# Reading a minibinder's interface with a DUF3617 protein

The surface this binder covers combines hydrophobic strand residues with loops that offer charged side chains and exposed backbone. It belongs to a DUF3617 family protein from Pseudomonadota.

Target: MKYRFSLLACLSAAFLSFPLKAETTLPQEHPLVGLWRINLPEQNCSEIYDIRTDGTTQILSGGQVVQTRYDISLRPDAQGFYKWVDTVIQVNSESDCMGNVVPNGNVATNYIVMHVSGAKFMMCQKAELDTCFGPFLKEEGI

Starting minibinder, 89 residues: MNEKKLKLRLSKEERKSLKVIEKLHKKYRPQIQALGIPPNEVFWVLFGGKDALEEFIKDVKEAGNLAEEKIKLVKEIFKEHQEEMEKLK

All structures and binding outcomes here are a model's predictions about each interface, not measurements. Each design modifies the running best, initially the starting binder, and is compared with it.

## The three contacting helices

Problem: Binder L6 touches target Q125, T131 and F133, K19 grazes D130, and E22 hydrogen-bonds to L129's backbone. What does L6->Q + K19->N + E22->I do to binding?

Solution: Predicted binding becomes far weaker. The model cannot place the binder reliably, and no single change can be blamed.

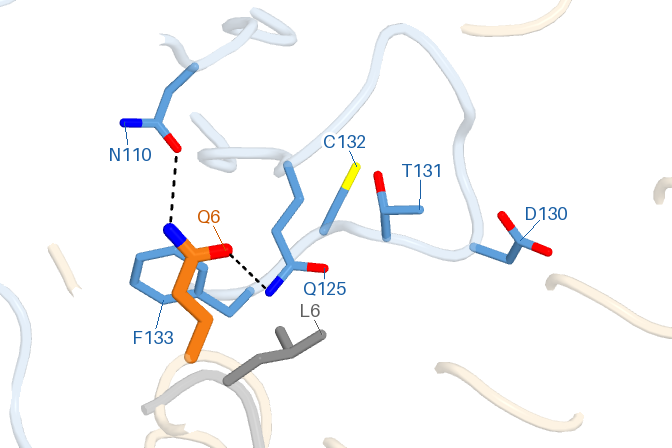
L6->Q is shown near target Q125 and D130 to F133, with the old side chain gray, the new orange and target residues blue. The close-ups each come from a single predicted structure, whose polar contacts are dashed; the description keeps to bonds found in a majority of the models.

Problem: In helix 3, binder N40 hydrogen-bonds to target M114's backbone. Does N40->H weaken binding?

Solution: Yes, greatly, the model says. Histidine rests against target V113 without that bond, suggesting its ring cannot replace the compact amide.

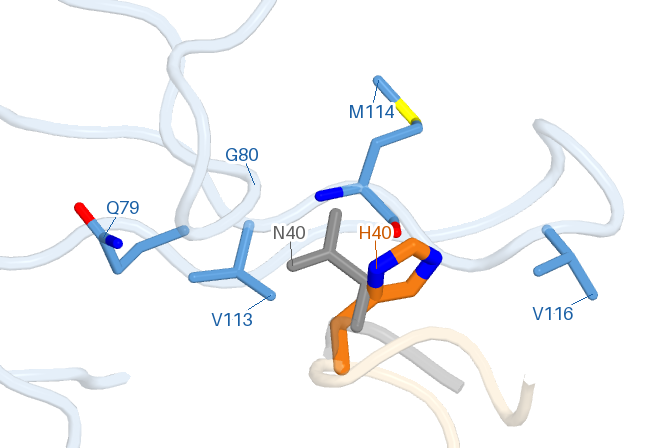
N40->H is shown beside target V113 and M114.

Problem: In helix 1, binder L8 touches target M98. Does L8->Q leave binding unchanged?

Solution: Yes, predicted binding is about the same. Glutamine still reaches M98, so that contact apparently tolerates polarity. The running best keeps leucine.

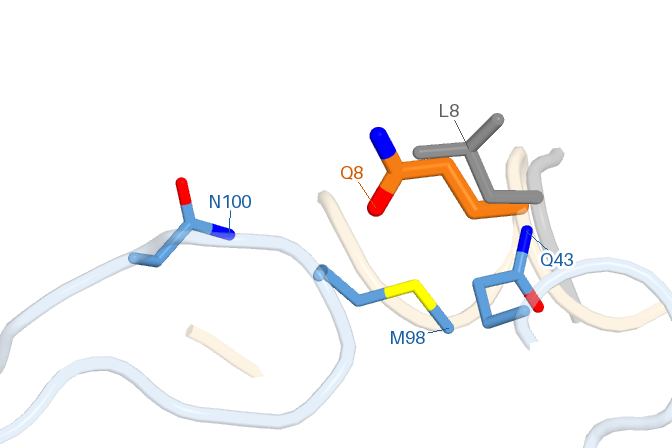
L8->Q is shown near target Q43 and M98.

Problem: Binder W44, in helix 3, lies against target V113 to H115 and K120 to M122. Any binding penalty from W44->F?

Solution: Yes, a large predicted penalty. Phenylalanine touches the same residues, so the contacts do not explain it; perhaps the smaller ring fills the space poorly.

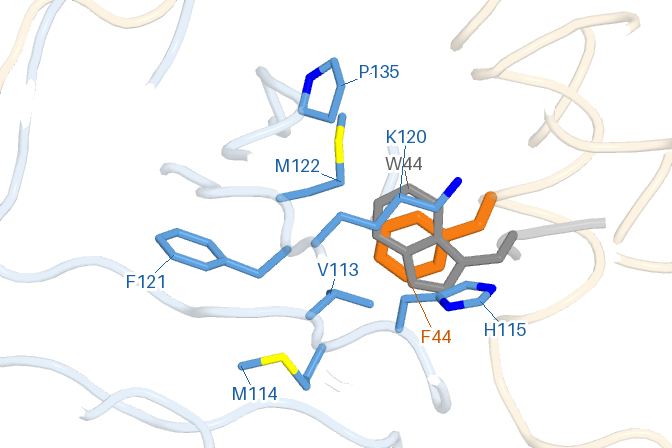
W44->F is shown among target V113, H115, K120 and M122.

Problem: Binder L6 sits against target Q125, T131 and F133. Would binding be better or worse after L6->Q alone?

Solution: Far better, by prediction, and this becomes the running best. Glutamine hydrogen-bonds to the backbone of target D130 and C132, plausibly satisfying groups that leucine cannot. The first design's loss therefore probably involves its other changes.

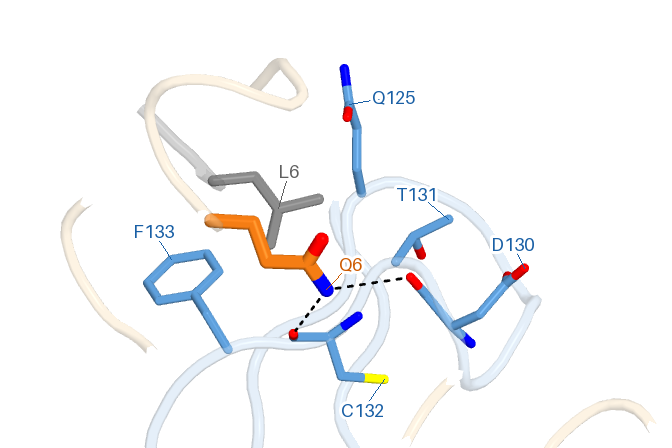
L6->Q is shown beside target D130 and C132.

## The acidic loop and neighboring strands

Problem: In helix 2, binder E22 lies along target E128 to D130, bonding to L129's backbone despite the nearby negative charge. What consequence does E22->M have?

Solution: Modelled binding becomes far weaker. Methionine still touches L129 and D130, but the bond and several neighboring contacts disappear. A long hydrophobic side chain seems ill suited to this polar spot.

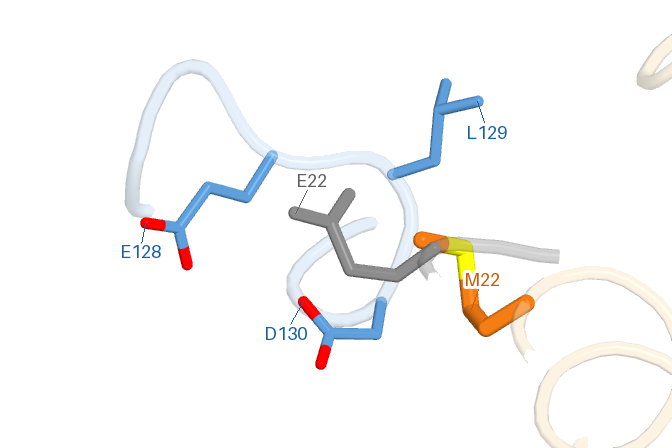
E22->M is shown against target E128, L129 and D130.

Problem: Binder G48, in helix 3, has no consistent partner. Does G48->E weaken binding?

Solution: No, it strengthens predicted binding and is carried forward. Glutamate forms a salt bridge with target K120, and binder E41 reaches target V116. Charge pairing may help, as may replacing a flexible glycine within a helix.

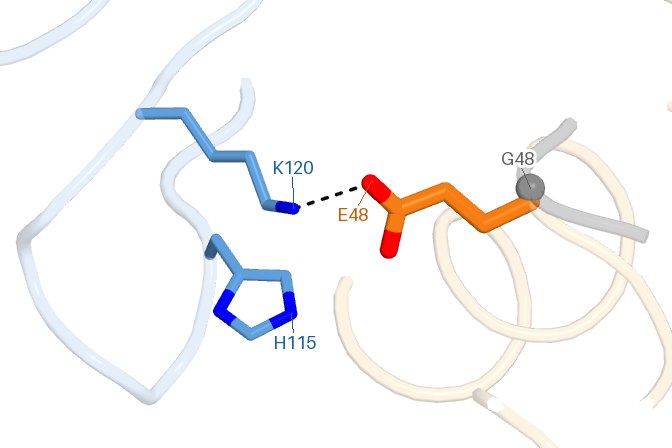
G48->E is shown near target H115 and K120.

Problem: Binder L18, in helix 2, touches target D130 and C132. Does L18->Y leave binding unchanged?

Solution: No, computed binding falls sharply. No dependable arrangement emerges, possibly because tyrosine is too bulky here.

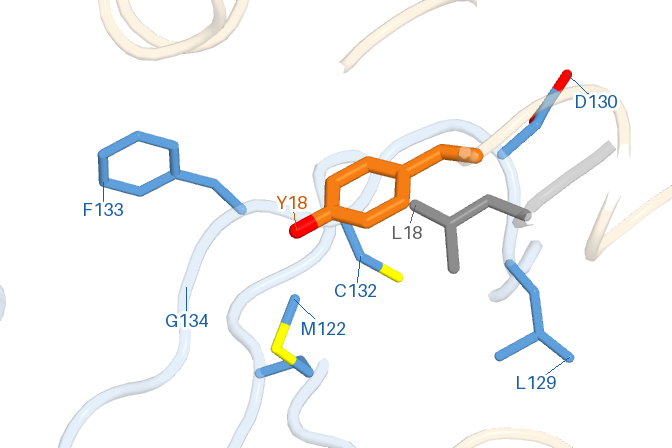
L18->Y is shown near target D130 and C132.

Problem: Binder R9 pairs with target E47 and touches I38, L40 and F133. Binder E22 bonds to target L129's backbone, and R29 brushes Q79. Any penalty from R9->S + E22->N + R29->M?

Solution: None; the model predicts a gain, and all three join the running best. Serine bonds to target G134's backbone, asparagine adds a bond to E128, and methionine rests on Q79. Binder K5 takes over the salt bridge to target E47. Less repulsion near target D130 may contribute, but no change is isolated.

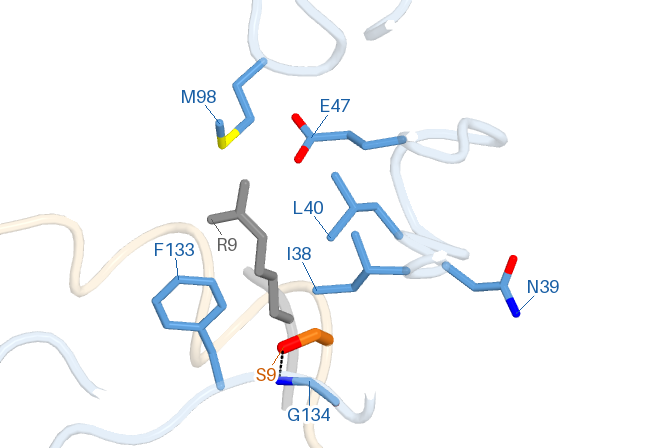
R9->S is shown among target I38, E47 and G134.

Problem: Binder N22 bonds to target E128 and L129's backbone. Would binding be better or worse after N22->S?

Solution: Neither; it is expected to be similar, and asparagine stays. Serine touches target L129 and D130 without either bond, suggesting that polarity matters more here than any particular bond.

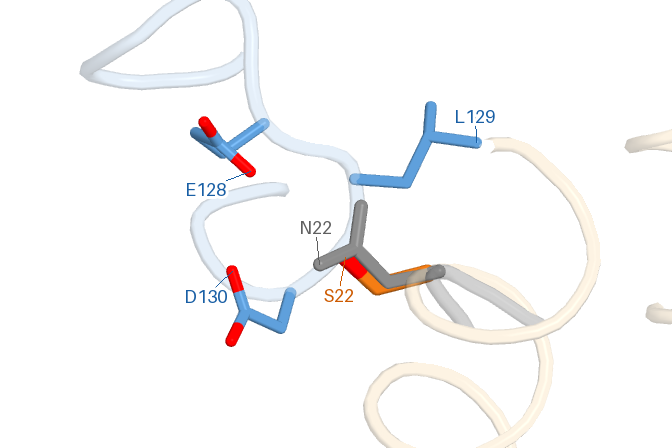
N22->S is shown beside target E128, L129 and D130.

Problem: Binder L18 touches target C132, F43 covers V113, M122 and L129, and F47 meets M122. Is L18->I + F43->L + F47->P worth pursuing?

Solution: No, predicted binding is far worse. Isoleucine shifts to target D130, leucine retains only L129, and proline has no lasting contact. Lost aromatic packing and a proline-distorted helix are plausible causes that this design cannot separate.

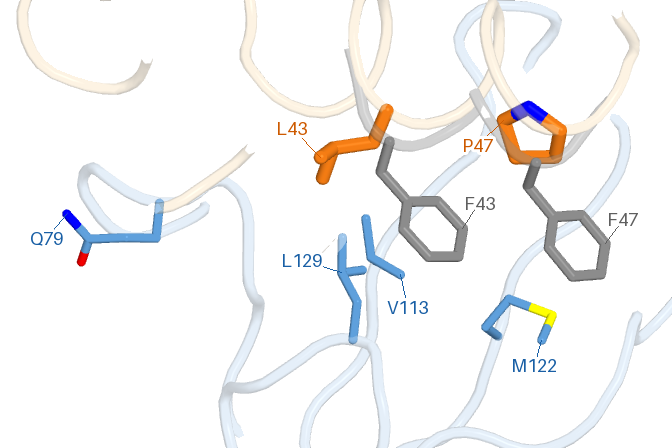
F43->L + F47->P is shown near target V113, M122 and L129.

Problem: Binder K4 touches target M98, N22 bonds to E128 and L129, and H25 rests on L129. What does K4->E + N22->D + H25->I do to binding?

Solution: Little, according to the model, and the running best stands. Packing and the L129 backbone bond persist, though the bond to target E128 and binder K26's salt bridge to it vanish. Those links look dispensable in this combination.

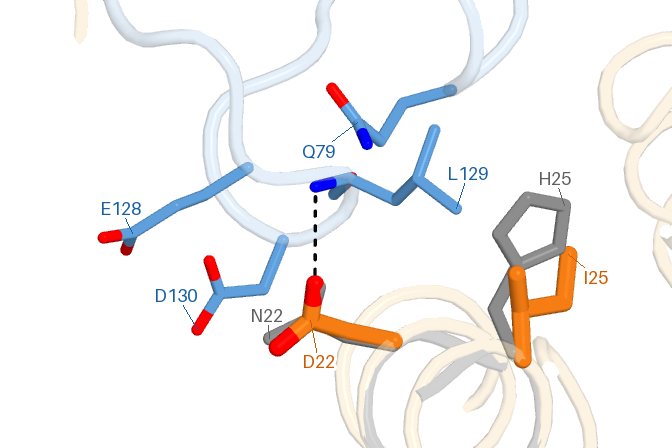
N22->D + H25->I is shown beside target E128, L129 and D130.

## Helix 1 and the flanking contacts

Problem: Binder N2 touches target Q125, Q6 bonds to the backbone of D130 and C132, and M29 meets Q79. Does N2->S + Q6->M + M29->R weaken binding?

Solution: No, predicted binding looks unaffected, and nothing is adopted. Serine touches target Q125 and F133, methionine lies on T131 and F133, and arginine bonds to Q79. These contacts may offset the loss of glutamine's bonds.

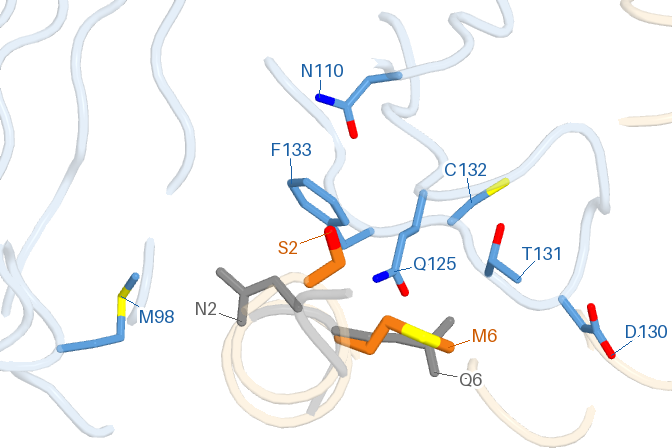
N2->S + Q6->M is shown near target Q125, T131 and F133.

Problem: Binder Q6 and N22 bond to the target's loop backbone, while binder E48 engages target H115 and K120. Does Q6->V + N22->F + E48->N leave binding unchanged?

Solution: No, modelled binding drops steeply, and the binder's placement is uncertain. Putting hydrophobic groups at both loop-binding positions may be responsible, though the changes are not separated.

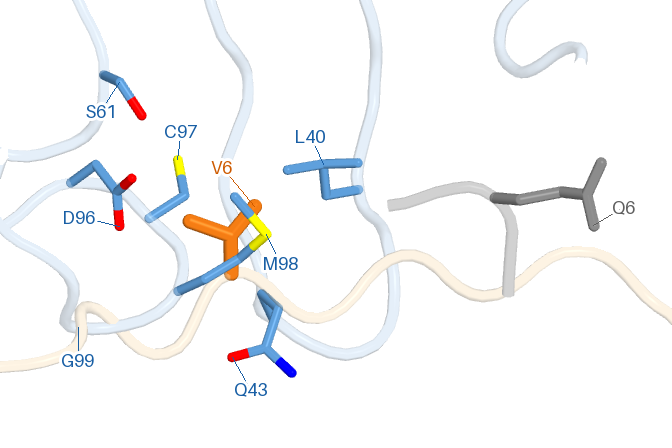
Q6->V, laid onto the earlier design's pose, is shown near target L40, Q43 and M98.

Problem: Binder L8 now touches target Q43 and M98. Any penalty from L8->V?

Solution: None is predicted, and no bonus either, so leucine remains. Valine additionally reaches target L40 and E42, a reminder that extra contacts need not help.

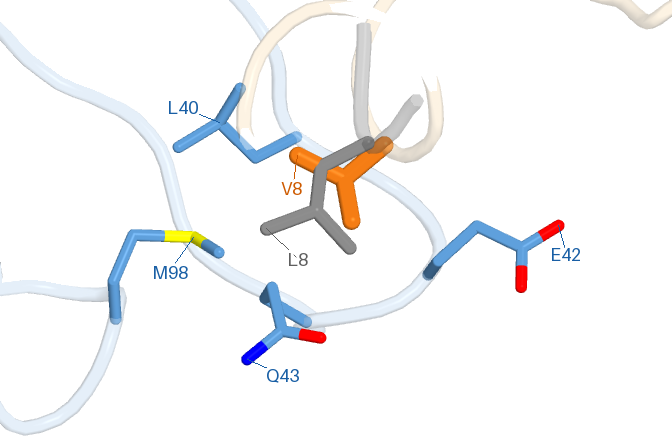
L8->V is shown among target L40, E42, Q43 and M98.

## The faces of helices 2 and 3

Problem: Binder E48 hydrogen-bonds to target H115 and pairs with K120. Would binding be better or worse after E48->I?

Solution: Neither, by prediction, and glutamate stays. Isoleucine only skims those residues, so the earlier gain may owe more to replacing glycine than to charge, although new contacts elsewhere could be compensating.

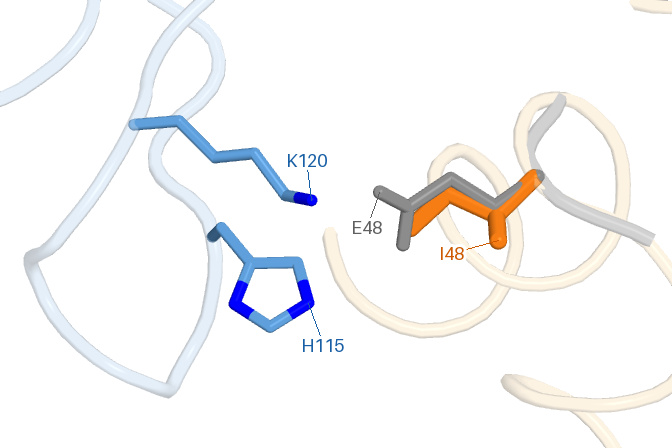
E48->I is shown beside target H115 and K120.

Problem: Binder H25 lies against target L129. Is H25->I worth pursuing?

Solution: Not for binding, which is computed to be similar; histidine is retained. Isoleucine also covers L129, so simple packing seems sufficient.

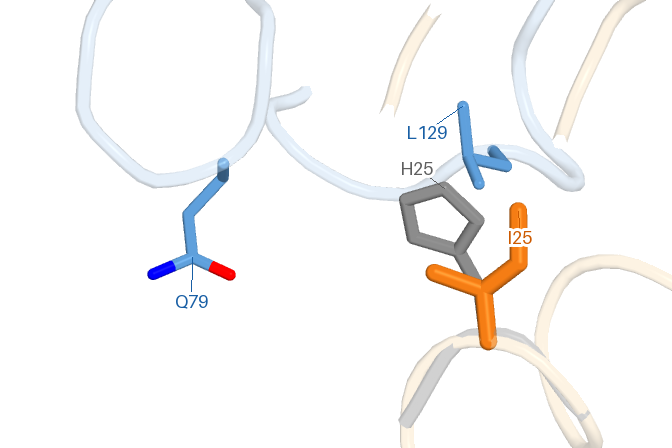
H25->I is shown near target Q79 and L129.

Problem: Binder M1 grazes target Q125, E41 touches V116, and W44 bonds to V113's backbone while covering the patch around F121. What consequence does M1->H + E41->Y + W44->R have?

Solution: Predicted binding becomes far weaker. Histidine finds no stable partner, tyrosine stays on target V116, and arginine bonds to H115 but leaves K120 to M122. Losing tryptophan is the likeliest cause, given W44->F, though it is not isolated here.

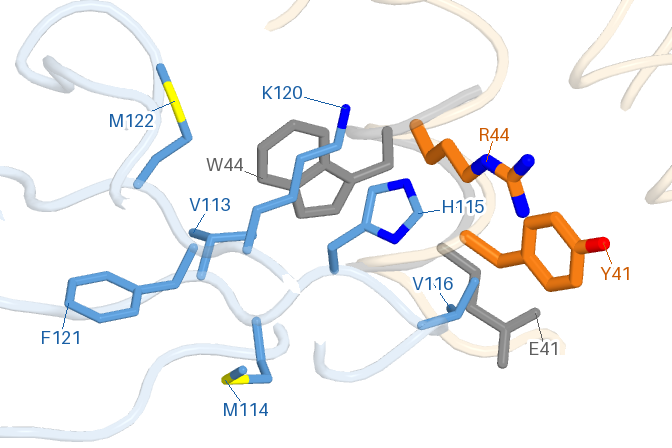
E41->Y + W44->R is shown among target H115, V116 and M122.

## The whole interface

The best design overall carries L6->Q + R9->S + E22->N + R29->M + G48->E and is predicted to bind far better than the start, with a confidently modelled interface.

Final sequence: MNEKKQKLSLSKEERKSLKVINKLHKKYMPQIQALGIPPNEVFWVLFEGKDALEEFIKDVKEAGNLAEEKIKLVKEIFKEHQEEMEKLK

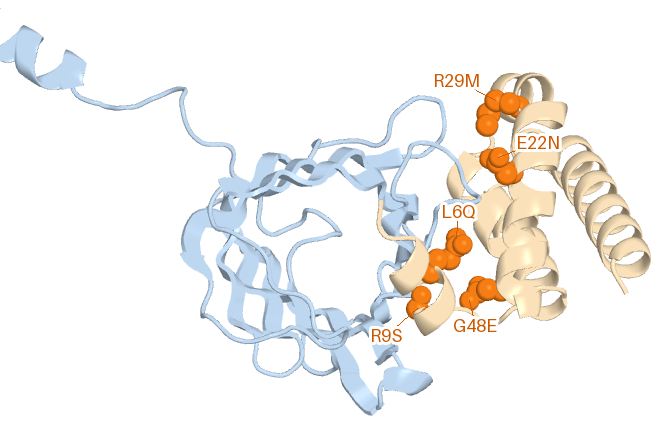
The final complex shows the target in pale blue and the binder in pale orange, with side chains differing from the start as orange spheres.

What does this target want? The predictions favor an aromatic face on helix 3 over the target's V113 and M122 patch: tryptophan at binder position 44, probably supported by F43 and F47, with N40 bonding to target M114's backbone. Along the target's E128 to C132 loop, they favor glutamine over leucine at binder position 6, leucine over tyrosine at 18, and a polar side chain at 22. Glutamate or isoleucine serves at 48, while S9, N22 and M29 are favored as a group. Positions 8 and 25 tolerate the alternatives tried.

The predictions argue against shrinking binder W44, putting rings at 18 or 40, making 22 hydrophobic and, less certainly, placing proline in helix 3.